Q: The target is a bacterial response regulator, and the binder is a 72-residue minibinder.

Target sequence: MNSDYILSIEDNNTDIVLMNRIFKKSIPEFAIKHITDGQEAMAYVESETFRSHLPKLILLDIKVPKLNGLEILKRFRKKEEFQAIPVVMMSSSDRKDEIEKAYELGANSFMEKPRTYPELSKALPALINYWIVYNK

Starting binder sequence: SEEEARADVRRLDSLFKKGVKKFRKSGGKKRKKVLRDMKNLYMHFADDLKDNAKALKKVKALYKKFLRKVSQ

Computed backbone of the complex, before any changes:
């Protein structure tokens, strides 16, 4: 039986390592799947595998190779069948134009990436808990 | 387990070696990002292994080695 999972689209290997270890330690009931290439991410969300087992949440970095995260969001939100899946944009940037564009394109939330491990270890479980457990 | 601790130390060593390479290929903001990332890895692994004195000693030594290599 497949676990409930979060889809993470981002290419920073350090963040991937830390997120995996935080999930294992703090929220082991959820799996996390990482895709590090924007073209692979679009191919995945267009696949039958994705349709047959939807993520509970998508964490989408704006800066990802091959296809920018805002473009991925734009294309994903055109798929009306997946509109209930929350998308949280992730960025190390505080550019107001990117925040505004993300919400225009249908992001549910925008999160500046925590800069330190202690911040990430607290923020990530809180984010998951809100969106998967409490958000209706 | 002691086997898991050794595996974690080897994993961190590999990550720091990749960090040195990324640092040397980078400039400006990207170098600061690499330094921040490696410090965060260090903080996590040191915390995760804090009850294993041998492993923690190795983790600290690996971080010192990383810092020395990027200051060359």
């Amino acid at each position: 039986m497949n676990s409930d999972y979060i889809l993470s689209i981002e290419d920073n290997n350090t963040d991937i390592v830390l997120m995996n270890r935080i999930f294992k330690k703090s929220i082991p009931e959820f799996a996390i799947k990482h895709i590090t290439d924007g073209q692979e991410a679009m191919a995945y969300v267009e696949s039958e595998t994705f349709r047959s087992h939807l993520p509970k949440l998508i964490l989408l970095d704006i800066k990802v190779p091959k296809l920018n995260g805002l473009e991925i969001l734009k294309r994903f939100r055109k798929k009306e069948e997946f509109q209930a899946i929350p998308v949280v944009m992730m960025s190390s940037s505080d550019r107001k134009d990117e925040i505004e564009k993300a919400y225009e394109l249908g992001a549910n939330s925008f999160m500046e990436k925590p800069r330190t491990y202690p911040e990430l270890s607290k923020a990530l479980p809180a984010l998951i808990n809100y969106w998967i457990v409490y958000n209706k | 387990s002691e086997e898991e601790a050794r595996a974690d130390v080897r994993r961190l060593d590999s990550l720091f070696k990749k960090g040195v390479k990324k640092f040397r290929k980078s400039g400006g903001k990207k170098r600061k990002k690499v330094l921040r990332d490696m410090k965060n890895l260090y903080m996590h692994f040191a915390d995760d292994l804090k009850d294993n004195a041998k492993a923690l000693k190795k983790v600290k030594a690996l971080y010192k080695k990383f810092l020395r290599k990027v200051s060359q």

A: Every structure and every statement about binding here comes from computation rather than measurement.

Q: What does D37E, in the binder's second helix, do to the starting design?

A: It is computed to be unfavorable. D37 hydrogen-bonds to the target's N12 and rests against T14, while sitting near the like charge of the target's D15. Glutamate, one carbon longer, keeps both contacts and is no longer close to D15. That looks harmless, so the contacts don't explain the loss. The starting design remains the running best.

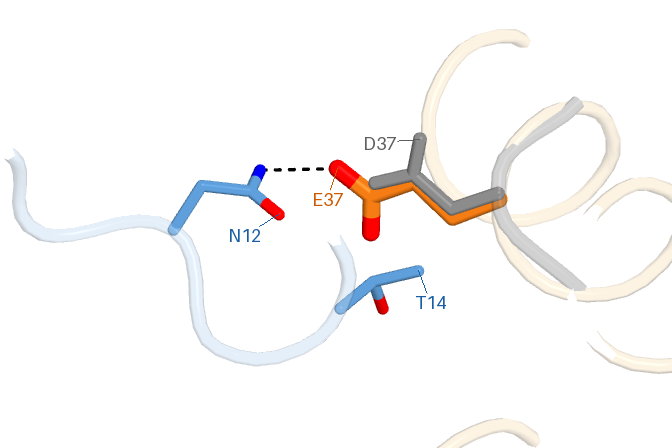
D37E beside the target's N12 and T14, with the old side chain in gray, the new one in orange and target residues in blue. Dashes in these pictures mark polar contacts in a single prediction; the text counts only contacts that most of the models share.

Q: How does L15S/N40W fare, with a mutation in each helix?

A: It comes out far behind in the prediction. The binder's L15, in the first helix, lies against the target's V17. Its N40 hydrogen-bonds to the backbone of the target's R115 and Y117 and nestles against T116 and Y117. The variant cannot be placed reliably on the target. Serine gives up a hydrophobic surface and tryptophan replaces a small amide with a bulky ring, so either could be responsible.

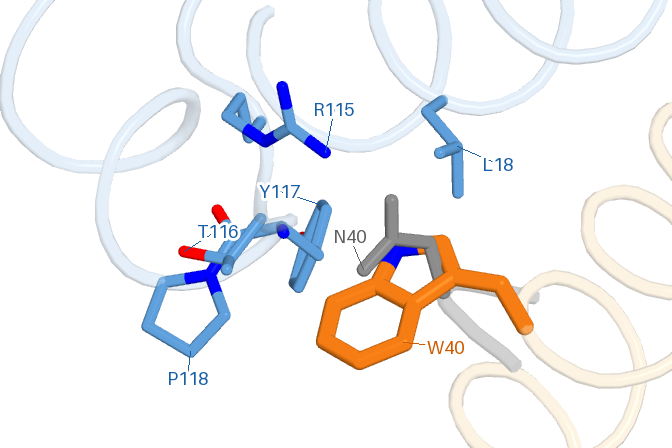
N40W with the target's L18, R115, T116, Y117 and P118.

Q: What about M43L, in the second helix?

A: The calculation sees essentially no difference. Methionine touches the target's P118, whereas leucine touches the neighboring Y117. One hydrophobic contact seems to stand in for the other, and the running best keeps M43.

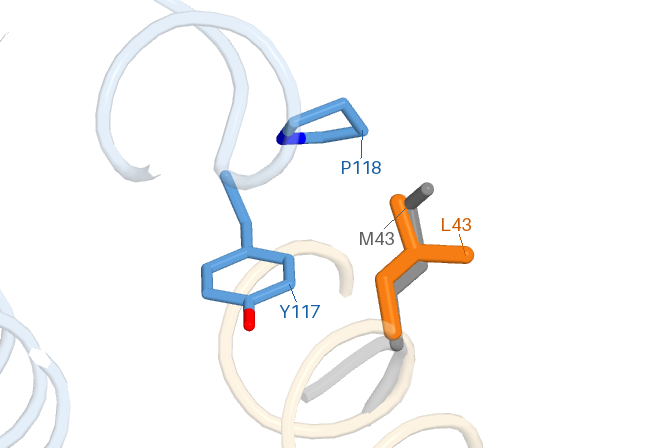
M43L next to the target's Y117 and P118.

Q: And L15K?

A: That is a large predicted loss. Leucine's contact with the target's V17 gives way to a model with no dependable binding position. Lysine brings a charge to a nonpolar partner, which probably suits it poorly. Serine also belonged to a losing variant, but this mutation isolates position 15 and suggests that it needs a hydrophobic side chain.

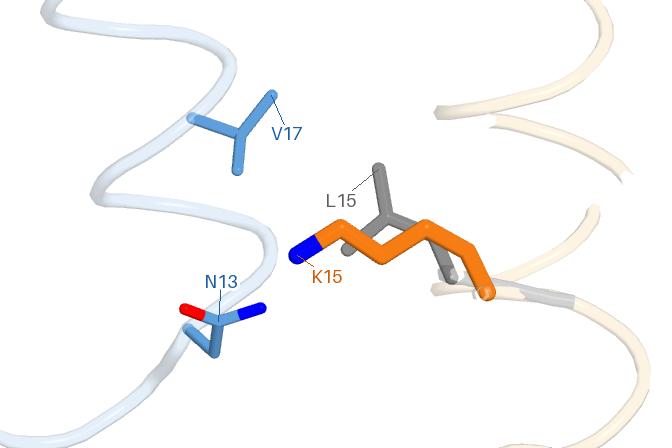
L15K with the target's N13 and V17.

Q: What happens with D37T/F45W, both in the second helix?

A: The pair is strongly disfavored by the calculation. Beforehand, D37 bonds to the target's N12 and F45 lies against the target's R21. Afterward, the binder's placement is uncertain. Threonine may be a poor substitute for the carboxylate, or tryptophan may be too large for phenylalanine's space, and this variant cannot tell the two apart.

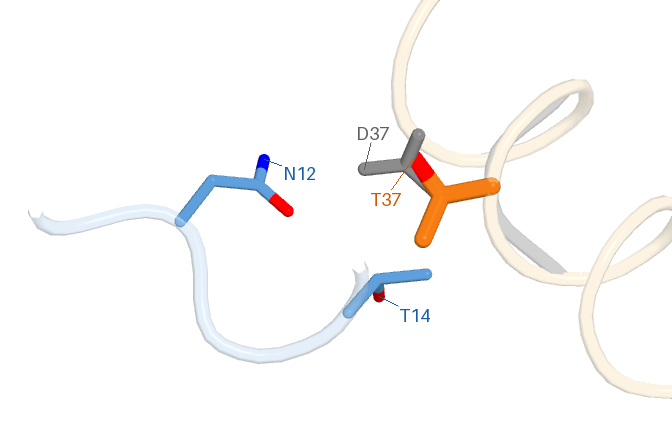
D37T near the target's N12 and T14, with the variant laid onto the earlier design's pose.

Q: How does L41M, in the same helix, compare?

A: It is expected to hurt badly. L41 sits against the target's T14, V17 and L18, a largely nonpolar helical surface, and with methionine the prediction settles on no trustworthy arrangement. Both side chains are hydrophobic, so the likely issue is shape: leucine is compact and branched, while methionine is longer and more flexible.

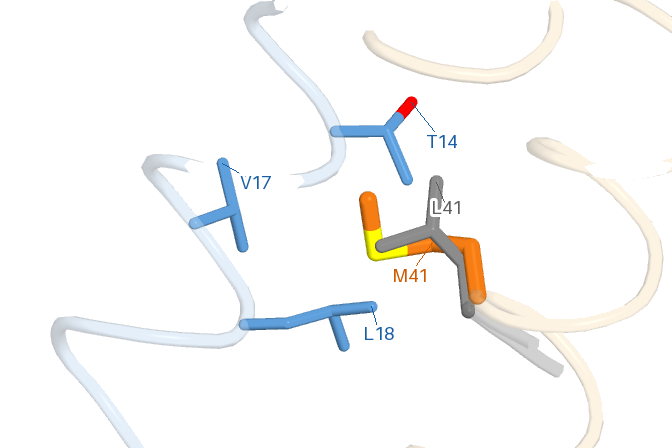
L41M with the target's T14, V17 and L18.

Q: What does K17Q, in the first helix, do?

A: It comes out ahead in the prediction and becomes the running best. Neither lysine nor glutamine at this binder position makes a lasting contact with the target, so the contacts don't account for the gain. Removing a positive charge from a lysine-rich binder might act indirectly, but that is only a guess. Q17 is carried forward.

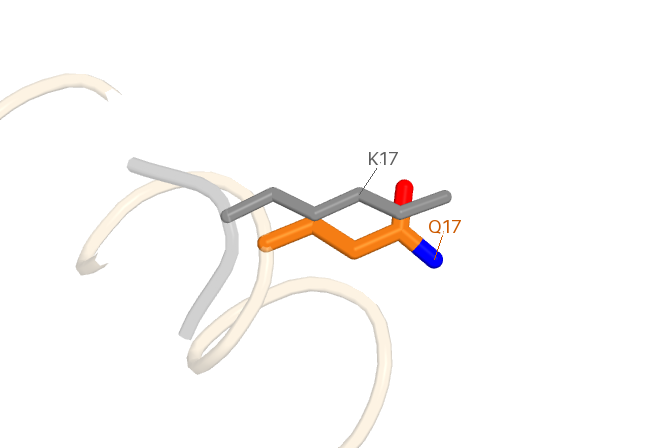
K17Q, with no target residue close enough to be drawn.

Q: With Q17 in place, what comes of N40I/F45D?

A: It is computed to be highly unfavorable, and the modelled complex becomes unreliable. Isoleucine's side chain cannot make N40's hydrogen bonds to the backbone of the target's R115 and Y117. Aspartate could in principle pair with the target's R21, but it lacks the broad ring that F45 lays against that residue. Either change could explain the result.

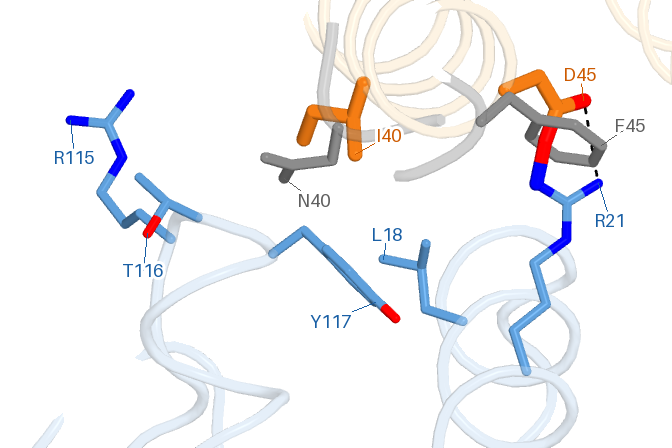
N40I/F45D with the target's L18, R21, R115, T116 and Y117.

Q: And K22E/M43L?

A: This variant falls behind the running best in the prediction. Position 22, in the binder's first helix, has no consistent target contact as lysine or glutamate. M43 now touches both Y117 and P118 on the target, while leucine only grazes Y117. The thinner contact is a plausible cause, though the charge reversal may contribute.

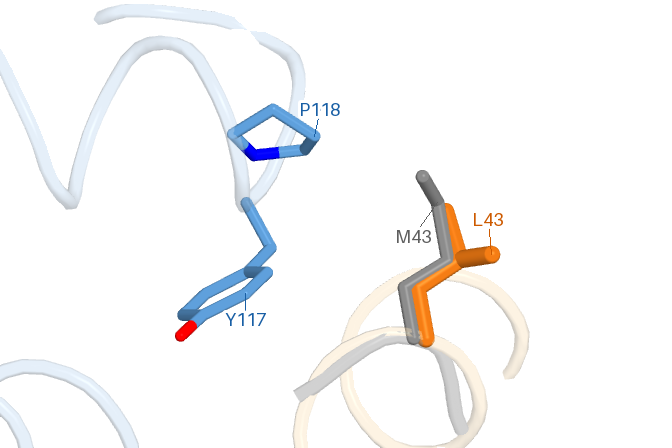
M43L, from the K22E/M43L variant, beside the target's Y117 and P118.

Q: How does L41M fare on the design carrying Q17?

A: Again it is a large predicted loss. Here leucine rests on the target's T14 and L18, and methionine once more leaves the binder without a well-defined placement. The same result on both backgrounds strengthens the inference that this surface suits leucine's shape.

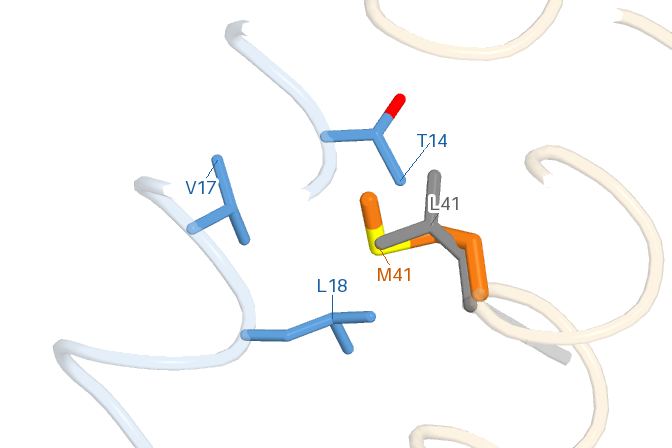
L41M against the target's T14, V17 and L18.

Q: What about M43L alone on that design?

A: It is disfavored by the calculation. Methionine spans the target's Y117 and P118, and leucine keeps only Y117. In the starting design, where the swap was neutral, methionine touched just P118, so leucine may cost something only when there is a wider contact to give up. K22E is evidently not needed for a predicted loss, and M43 stays.

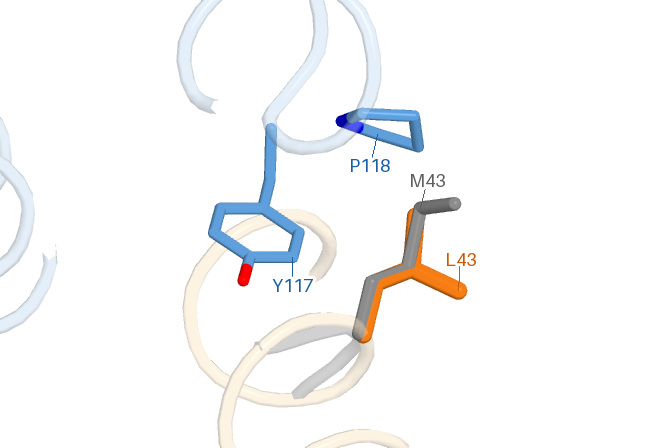
M43L on its own, with the target's Y117 and P118.

Q: What is the effect of K33E, in the second helix?

A: The prediction is about level with the running best. Lysine only brushes the target's N12, and glutamate makes no persistent contact. The position appears too peripheral for its charge to matter much, and the mutation is not kept.

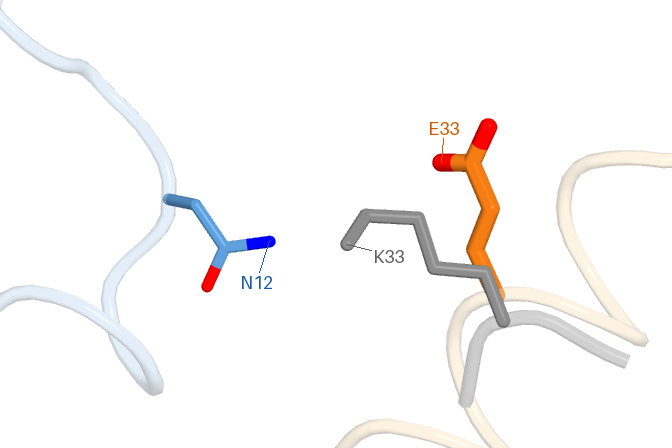
K33E near the target's N12.

Q: How does D37E/H44A, also in the second helix, turn out?

A: It is a large predicted gain and becomes the running best. H44 lay against the target's L18, R21 and Y117, hydrogen-bonding to R21 and Y117. Alanine keeps only a nonpolar contact with Y117. Meanwhile E37 hydrogen-bonds to the target's T14 as well as N12 and is clear of the target's D15, and the binder's R36 now rests against the target's R115.

Histidine may have been crowding the interface despite its hydrogen bonds, so that a smaller residue lets the helix seat better. However, D37E alone was unfavorable in the starting design and H44A is not tested alone, so the credit belongs to the pair. Both are carried forward.

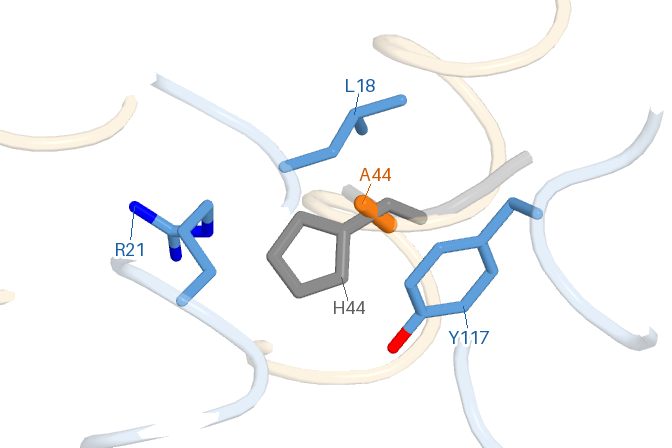
H44A with the target's L18, R21 and Y117.

Q: On that design, what does F45N do?

A: It comes out far behind in the prediction. F45 covers the target's V17 and R21, and asparagine trades that for a hydrogen bond to R21. The binder's L15 also loses touch with V17, and E37 loses its bond to T14. The ring seems to support the surrounding interface in a way that a small polar group cannot.

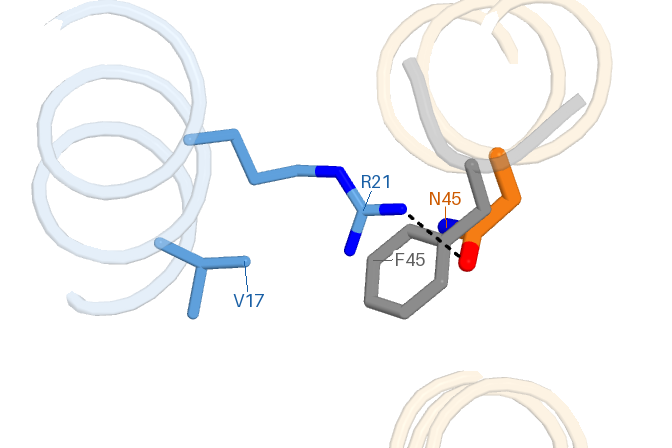
F45N beside the target's V17 and R21.

Q: And N40H?

A: It is expected to hurt a great deal. Histidine keeps the hydrogen bond to the backbone of the target's R115, but loses the bond to Y117's backbone and the close fit against T116 and Y117. The binder's R36 also comes away from R115, and M43 from Y117. Asparagine's small amide appears well matched to this stretch of backbone, consistent with the losing variants that had tryptophan or isoleucine here.

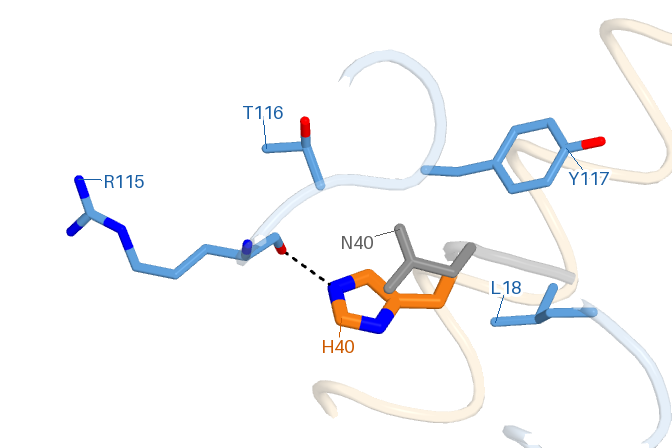
N40H with the target's L18, R115, T116 and Y117.

Q: What is the result for M43E/A44L?

A: The calculation strongly disfavors it. Glutamate at 43 touches the target's Y117 but gives up P118. Leucine at 44 reaches the target's L18 and R21 as well as Y117, much as histidine did. The binder's N40 gains contact with L18 and its D47 leans on and hydrogen-bonds to Y117, yet L41 loses L18 and E37 loses its bond to T14.

Renewed bulk at 44 may displace the helix, or the charge at 43 may be unwelcome, and the variant doesn't separate them. Added contacts need not mean a better predicted interface.

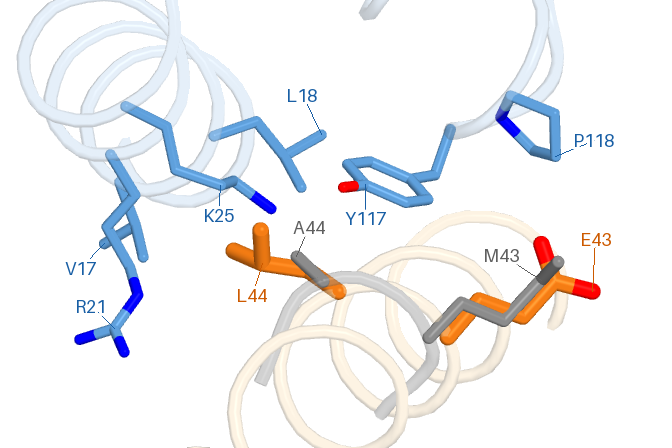
M43E/A44L with the target's V17, L18, R21, K25, Y117 and P118.

Q: How does K30E/D47E, in the second helix, compare?

A: It is computed to be roughly neutral. The binder's position 30 has no stable target contact before or after. At 47, glutamate preserves aspartate's salt bridge to the target's K25, suggesting that an acid of either length can reach the flexible lysine. The running best is unchanged.

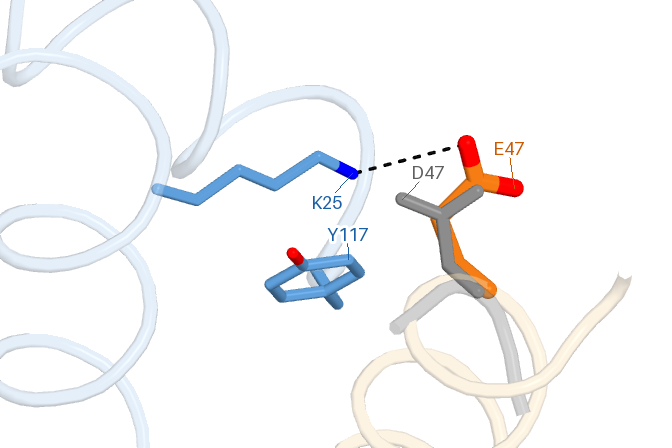
D47E with the target's K25 and Y117.

Q: Which design is best overall?

A: The one carrying K17Q/D37E/H44A. It comes out far ahead of the start in the prediction, with a confidently modelled interface.

Final binder sequence: SEEEARADVRRLDSLFQKGVKKFRKSGGKKRKKVLREMKNLYMAFADDLKDNAKALKKVKALYKKFLRKVSQ

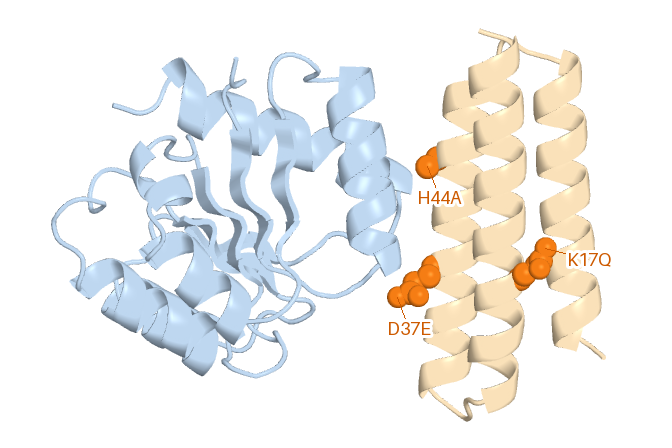
The whole final complex, with the target in pale blue, the binder in pale orange and side chains that differ from the start as orange spheres.

Q: What does this target want from a binder?

A: The predictions favor well-fitted hydrophobic side chains against the target's helix: the binder's L41 on T14, V17 and L18, L15 on V17, and F45 across V17 and R21. Alongside them, they favor asparagine at 40 to bond with the backbone of the target's R115 and Y117, and methionine at 43 to span Y117 and P118.

Glutamate at 37, bonding to the target's N12 and T14, is favored together with a small alanine at 44. Acidic binder residues meet the target's positive charges, D8 and D48 at R21 and D47 and D48 at K25, though only 47 is varied. Glutamine at binder position 17 is favored for reasons the contacts don't reveal.

The predictions argue against lysine at 15, methionine at 41, histidine at 40, a small polar residue at 45 and, once Q17 is present, leucine at 43. Less certainly, they also argue against bulk at 44.